# A helical minibinder against a Chlamydia calcineurin-like phosphoesterase

The surface this binder covers is largely hydrophobic: short helices and neighbouring loops that display phenylalanine, leucine, proline and tryptophan. It belongs to a calcineurin-like phosphoesterase domain-containing protein from Chlamydia, and the sequence may represent only one domain.

Target sequence: MYNKPSQAHRIIHISDVHFCVFPKNPLTCFNKRFKGALRQVFGGVTFQSSTIAKRFPDLAVQLQADSICITGDFSLTALDAEFLLAQDFVNTLAQNASVYVLPGNHDVYTQQALNQQTFYHYFPNVQLQNEQISFNKLIDHWWLVLLDCSCLNGWFSANGMIKSSQISVLENFILSLPPKENIIIANHYPLLPTKDPSHDLINHLLLQHVLKKYPNVRLYLHGHNHQAAVYNFKDHAPNMILNSGSVSLPSNARFHIIDLYPQGYHVYTAAITNLLNTQEPLKISIEANLESW

Starting binder, 81 residues: MDENKENAKKILKYLKFKLKKKKNKTSKEAKAIKKILKKMIKLVKKFLKGKIPIEEVAKKLVELLGELREVIKNGKKLNDD

This is the structural model for those sequences.
């Protein structure tokens, strides 16, 4: 029974939808996008982004989502056509929930996309503070912090980077809050190092060190590594790290449901069991049910 | 440094990598794929030598991407049934 409990604020956390459009303008592809296009042609990986765009909004309504947090990689190659599809998806979700977005490495795929802040052209409602951080009050005693750690990558890496100045702004915000205020950090990139350093968050140890000082940092939400995972640390900050993987990738097709209460939270990992059936409403099963605090 | 030349060098490196992965494949599909990849490599080399402008190499590369997509789509269709 996955009905939203009374008094809960329900967050749905998805990531890495990857709207994909085959390029039509030759000049836009004479860069890193050519790699993306060629991988798309050869790839057996098929992001079901159109099915997610068409069917996920109804699922979010059925789940009674109050907020939806999408932790980056809306596009595959940061093409305008990809962002238009992503914008339409977010606008549809926004009819019934507050939607929080941040960019991933594929959303800043080229120097032009980074320099022009193309992501924020399509998502202009993000309220950025200094150092590309957004602070959002969800309900009493719960804050959602969106970190933009995107940076330009070469053709063979997908790192994010958190700068010392961003960490300082984040820490000053945490210190400005009474200790009873609870904090959720959202980023595209993992907090912990992986087996593939080319996909890690550069300076993650500095971020980890700061977050560990503050017991009221409860959750760290991310994507990037297309395999969903939950790390439960109980007494450490953050209490849990939630990787939603890719909601549109059939081999993963997972997302998190997070119910916030005045004195605790519940986390569910949901798997979409029929993602490849484009003619029926999405069906889910709950694979994990984690309570903390 | 010319950004278009740097992009062309990276495209060339990636194309050679993909061609190398197909080196020992002999199927009809693999032969068609290798032929298209070799055409792409030749085009990028012509651009790097200054023999064709950026607009021409970019246009022809996208046309060849389309051809490659059809070869792979038809090969999958044949294998599926």
């Amino acid at each position: 029974m996955y009905n939203k409990p009374s008094q809960a604020h329900r967050i749905i956390h998805i990531s890495d939808v990857h709207f994909c459009v085959f390029p039509k303008n030759p000049l836009t592809c004479f860069n890193k996008r050519f790699k993306g296009a060629l991988r798309q042609v050869f790839g057996g990986v098929t992001f079901q982004s159109s099915t997610i765009a068409k069917r996920f909004p109804d699922l979010a309504v059925q789940l009674q989502a109050d907020s939806i947090c999408i932790t980056g990689d809306f596009s595959l190659t940061a093409l305008d056509a990809e962002f238009l599809l992503a914008q339409d998806f977010v606008n549809t979700l926004a009819q019934n929930a507050s939607v929080y977005v941040l960019p991933g490495n594929h959303d800043v795929y080229t120097q032009q996309a980074l320099n022009q802040q193309t992501f924020y052209h399509y998502f202009p409602n993000v309220q950025l503070q200094n150092e590309q951080i957004s602070f959002n009050k969800l309900i009493d005693h719960w804050w959602l912090v969106l970190l933009d750690c995107s940076c330009l990558n070469g053709w063979f890496s997908a790192n994010g980077m958190i700068k010392s100045s961003q960490i300082s702004v984040l820490e000053n915000f945490i210190l400005s809050l009474p200790p009873k205020e609870n904090i959720i950090i959202a980023n595209h990139y993992p907090l912990l190092p992986t087996k593939d350093p080319s996909h890690d968050l550069i300076n993650h140890l500095l971020l980890q060190h700061v977050l560990k000082k503050y017991p009221n940092v409860r959750l760290y939400l991310h994507g990037h590594n297309h395999q969903a995972a939950v790390y439960n640390f109980k007494d450490h900050a953050p209490n849990m790290i939630l990787n939603s993987g890719s909601v549109s990738l059939p081999s993963n097709a997972r997302f998190h449901i997070i119910d916030l209460y005045p004195q605790g939270y519940h986390v569910y990992t949901a798997a979409i069991t029929n993602l490849l059936n484009t003619q029926e409403p999405l069906k889910i099963s709950i694979e994990a049910n984690l309570e903390s605090w | 440094m010319d950004e278009n030349k740097e992009n062309a060098k990276k495209i060339l490196k990636y194309l050679k990598f993909k061609l190398k992965k197909k080196k020992n494949k002999t199927s009809k599909e693999a032969k068609a794929i290798k032929k298209i990849l070799k055409k792409m490599i030749k085009l990028v080399k012509k651009f790097l030598k200054g023999k064709i402008p950026i607009e021409e190499v970019a246009k022809k590369l996208v046309e060849l991407l389309g051809e490659l997509r059809e070869v792979i789509k038809n090969g999958k269709k044949l294998n599926d049934d």

Three binder helices gather around target F30, F34 and F42. Each round applies one or more substitutions to the parent, the best design so far. All structures and binding effects are computed, and only experiments could confirm them.

## Round 1: L65→I

Binder L65, in helix 3, lies against target F22, F34, A37 and L38. The thing to know about L65→I is that it leaves the predicted interaction about the same.

Isoleucine retains only the F34 contact, so the contacts alone do not explain the tolerance. The parent keeps leucine.

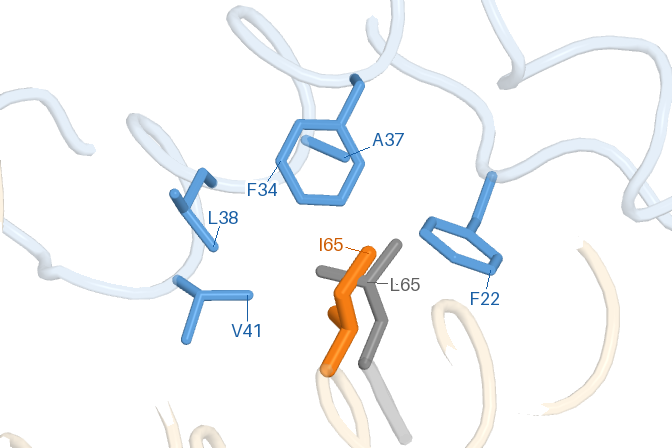
L65→I beside target F22, F34, A37, L38 and V41, with the old side chain gray, the new one orange and target residues blue. These views use one predicted model apiece and draw its polar contacts as dashes; some don't hold up in repeat predictions, and the text doesn't count them.

## Round 2: K10→N

Binder K10, in helix 1, touches target W155. If we introduce K10→N, we see tighter predicted binding.

Asparagine touches the same tryptophan, and no new contact accounts for the gain. A short, neutral side chain may simply sit more comfortably here than a long, charged one. N10 is carried forward.

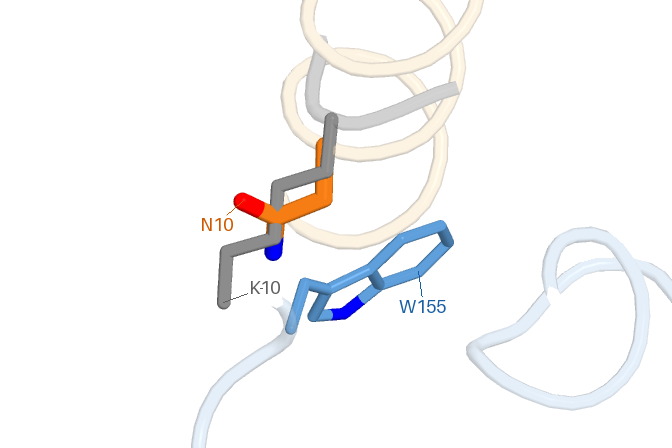
K10→N beside target W155.

## Round 3: I11→A, L68→V and I72→Q

Binder I11, in helix 1, meets target F30, F34 and W155, while L68 and I72, in helix 3, both cover target V41 and F42. Predicted binding for the variant with alanine, valine and glutamine at these positions is far weaker than for the parent.

A11 no longer reaches target F30, V68 keeps both partners, and Q72 loses target F42 while hydrogen bonding to the V41 backbone. Reduced hydrophobic cover probably outweighs the new bond, although no single substitution can be blamed. All three are dropped.

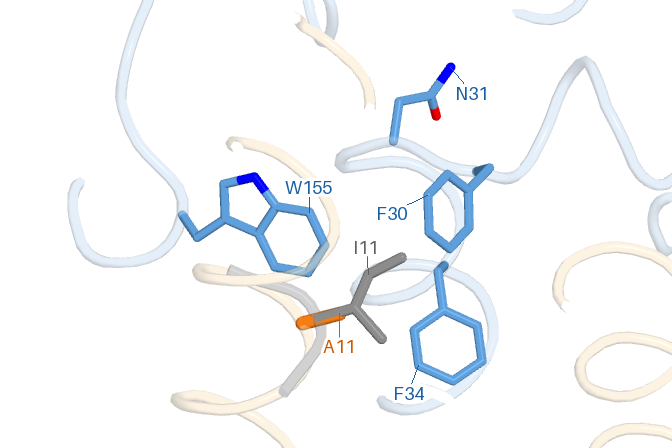
I11→A beside target F30, N31, F34 and W155.

## Round 4: K18→Y

Binder K18, in helix 1, rests on target F42. The K18→Y substitution leaves the modelled interaction at much the same strength.

Tyrosine touches target L38 as well as F42, and binder Y14 gains hydrogen bonds to target K35 and the W155 backbone. However, binder Y14 and L65 both lose target L38, so gains and losses may cancel. K18 stays.

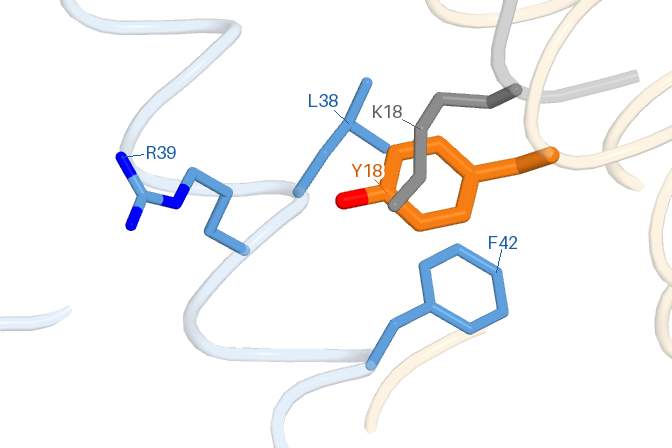
K18→Y beside target L38, R39 and F42.

## Round 5: I11→M, N24→G and K49→R

Binder I11 contacts target F30, F34 and W155, whereas binder N24, in a loop, and K49, in helix 2, have no lasting contact with the target. If we introduce methionine, glycine and arginine respectively, the computed binding tightens.

M11 keeps the isoleucine's partners and adds target N31, and binder F17 now meets target F156. G24 and R49 remain off the interface. Flexible methionine may fit better among the aromatic rings, but its contribution is not isolated. All three pass into the parent.

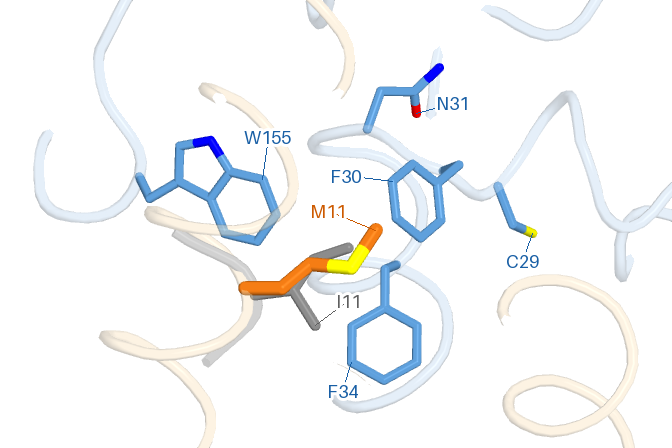
I11→M beside target C29, F30, N31, F34 and W155.

## Round 6: V62→L

Binder V62, in helix 3, touches only target P26. Predicted binding strength for the V62→L variant is higher than for the parent.

Leucine extends to target P23 and K24 while keeping P26, and binder A58 picks up target F30. The longer side chain appears to bridge a gap to the target loop. L62 is retained.

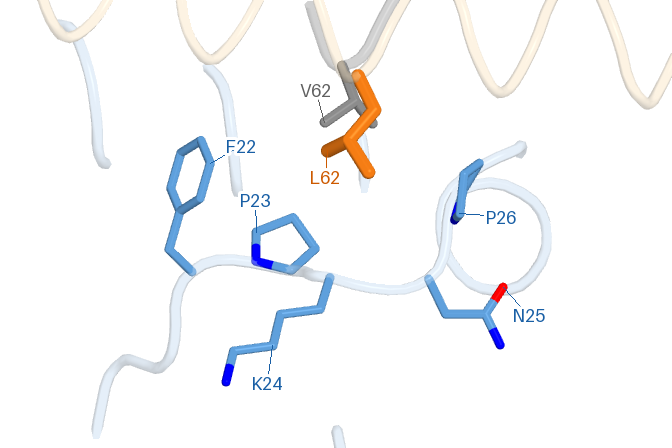
V62→L beside target F22, P23, K24, N25 and P26.

## Round 7: L61→Y

Binder L61, in helix 3, sits against target F30 and F34. The thing to know about L61→Y is that it greatly weakens the predicted interaction.

Tyrosine holds only F34. Binder M40 also loses target F34, and binder A58 loses target F30, although binder N4 gains it. A bulky ring with a polar hydroxyl probably disrupts this closely fitted core. Leucine stays.

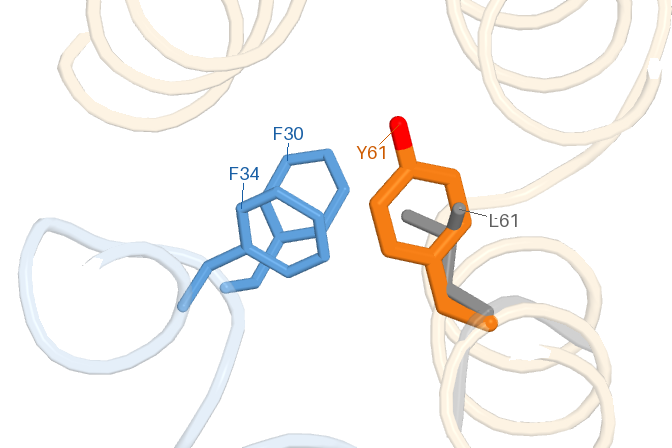
L61→Y beside target F30 and F34.

## Round 8: L37→R, I54→Y and K59→L

In the parent, L37 in helix 2 makes no persistent target contact. In helix 3, I54 lies on target L27 and F30, and K59 grazes target P26. With arginine, tyrosine and leucine in their respective places, we see looser predicted binding.

Y54 keeps both partners and hydrogen bonds to the target L27 backbone, while R37 and L59 add no contacts. Helix 1 gains some contacts but loses others, including the packing of N7 on target F30 and L15 on target F34. This rearrangement may be the cost, but it cannot be traced to one substitution. None is kept.

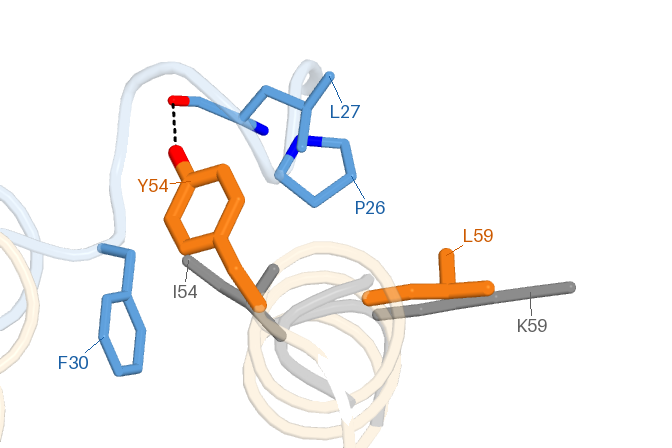
I54→Y and K59→L beside target P26, L27 and F30.

## Round 9: L62→M

Binder L62 spans target P23, K24 and P26. Computed binding strength for the L62→M variant seems level with the parent.

Methionine reaches the same residues, suggesting that either hydrophobic side chain supplies the length that valine lacks. Leucine remains.

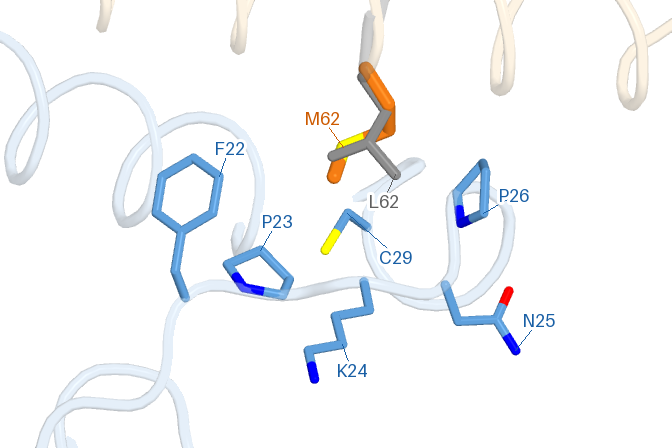
L62→M beside target F22 through P26 and C29.

## Round 10: F17→W

Binder F17, in helix 1, leans on target F156. Making the F17→W substitution has little effect on expected affinity.

Tryptophan finds no consistent partner on the target, which suggests that this aromatic contact contributes little. The parent keeps F17.

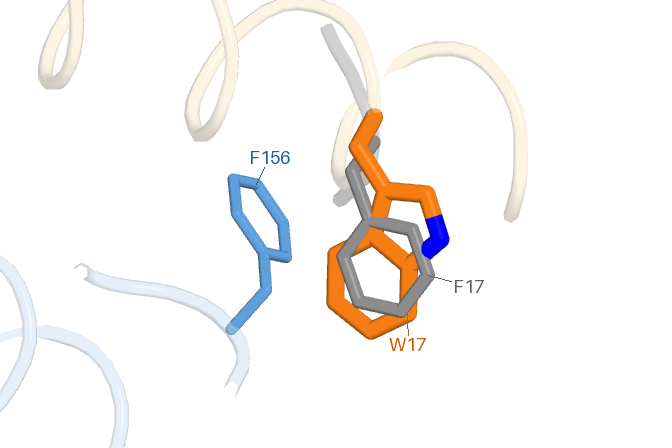
F17→W beside target F156.

## Round 11: A8→E, K13→S and L15→D

In helix 1, binder A8 touches target F30, K13 touches target F156, and L15 touches target F34. If we introduce glutamate, serine and aspartate respectively, predicted binding becomes far looser.

The variant cannot be placed reliably on the target, so its contacts are unknown. Burying carboxylates against phenylalanines would be costly and is a plausible cause, though the three effects cannot be separated. The parent stands.

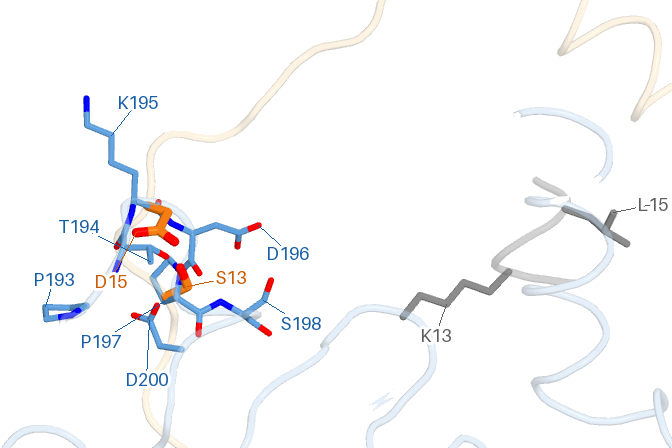
L15→D and K13→S, with the variant laid onto the parent's pose and target P193 through S198 and D200 drawn.

## Round 12: N7→L

Binder N7, in helix 1, hydrogen bonds to the target F30 backbone and nestles against F30 and N31. Modelled binding strength for the N7→L variant is far lower than for the parent.

Leucine touches only target N31. It resembles asparagine in size but lacks the side-chain amide, so the lost hydrogen bond is the likely explanation. N7 stays.

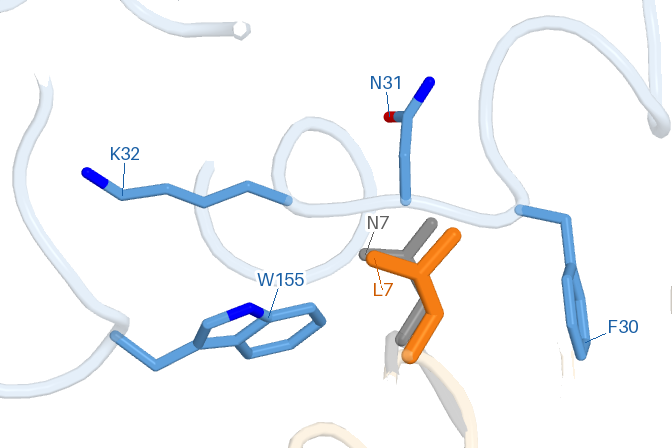
N7→L beside target F30, N31, K32 and W155.

## Round 13: L65→F

In the current parent, L65 contacts target F22, A37, L38 and V41. The L65→F substitution is predicted to weaken the interaction.

Phenylalanine exchanges target V41 for F34. Meanwhile binder M40 loses target F34, and binder A58 and L61 lose target F30. Since isoleucine is tolerated in round 1, the ring's extra bulk probably unsettles its neighbours. Leucine is kept.

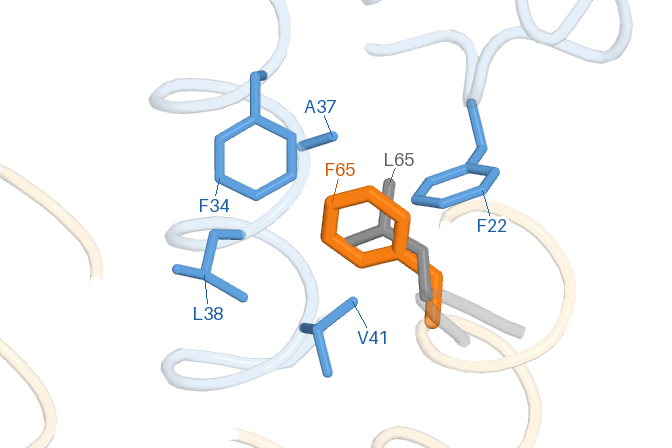
L65→F beside target F22, F34, A37, L38 and V41.

## Round 14: F47→Y

Binder F47, in helix 2, contacts target F30. If we introduce F47→Y, predicted binding holds steady.

Tyrosine preserves the contact, and its hydroxyl apparently neither helps nor hinders. F47 remains.

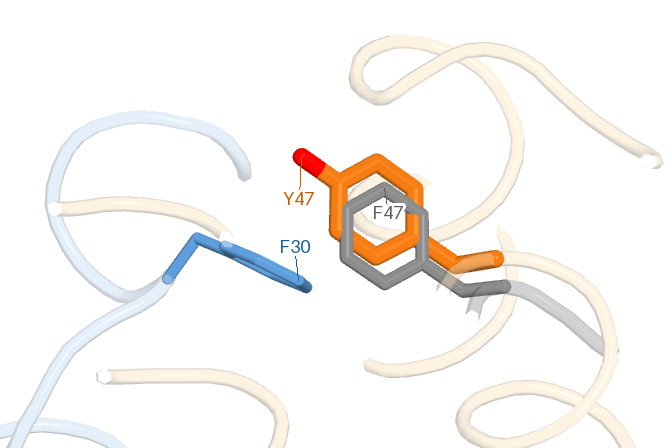
F47→Y beside target F30.

## The resulting design

The best design is the one from round 6, carrying K10→N, I11→M, N24→G, K49→R and V62→L. It is predicted to bind far better than the start, and its interface is modelled with confidence.

Final sequence: MDENKENAKNMLKYLKFKLKKKKGKTSKEAKAIKKILKKMIKLVKKFLRGKIPIEEVAKKLLELLGELREVIKNGKKLNDD

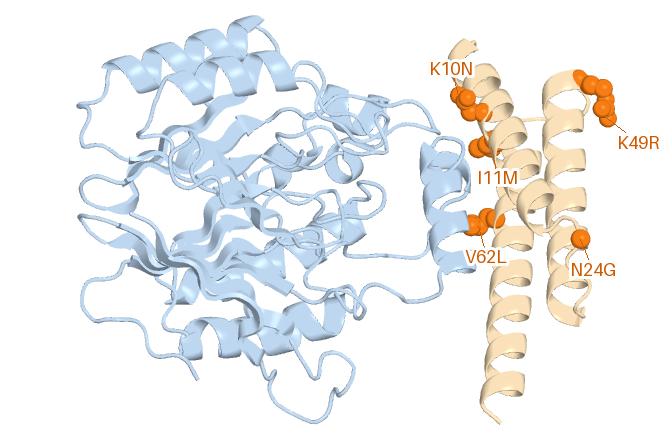
The whole final complex, with the target pale blue, the binder pale orange and side chains that differ from the start as orange spheres.

## What this target wants from a binder

The predictions favor closely fitted hydrophobic side chains around target F30, F34 and the helix running to F42. On the binder, that means leucine at 61, leucine or isoleucine at 65, and leucine or methionine at 62 to reach the target's P23 loop. Combined substitutions suggest, less directly, keeping A8, M11, L15, L68 and I72 nonpolar and near their present sizes.

Two polar residues are also favored: N7, which hydrogen bonds to the target backbone, and N10 in place of lysine beside target W155. Binder positions 17, 18 and 47 accept the aromatic replacements tried, without clear benefit.

The predictions argue against aromatic bulk at 61 and 65, loss of the amide at 7 and, more tentatively, acidic residues facing the target's phenylalanines. Added hydrogen bonds bring no predicted gain in these variants when existing packing is lost along the way.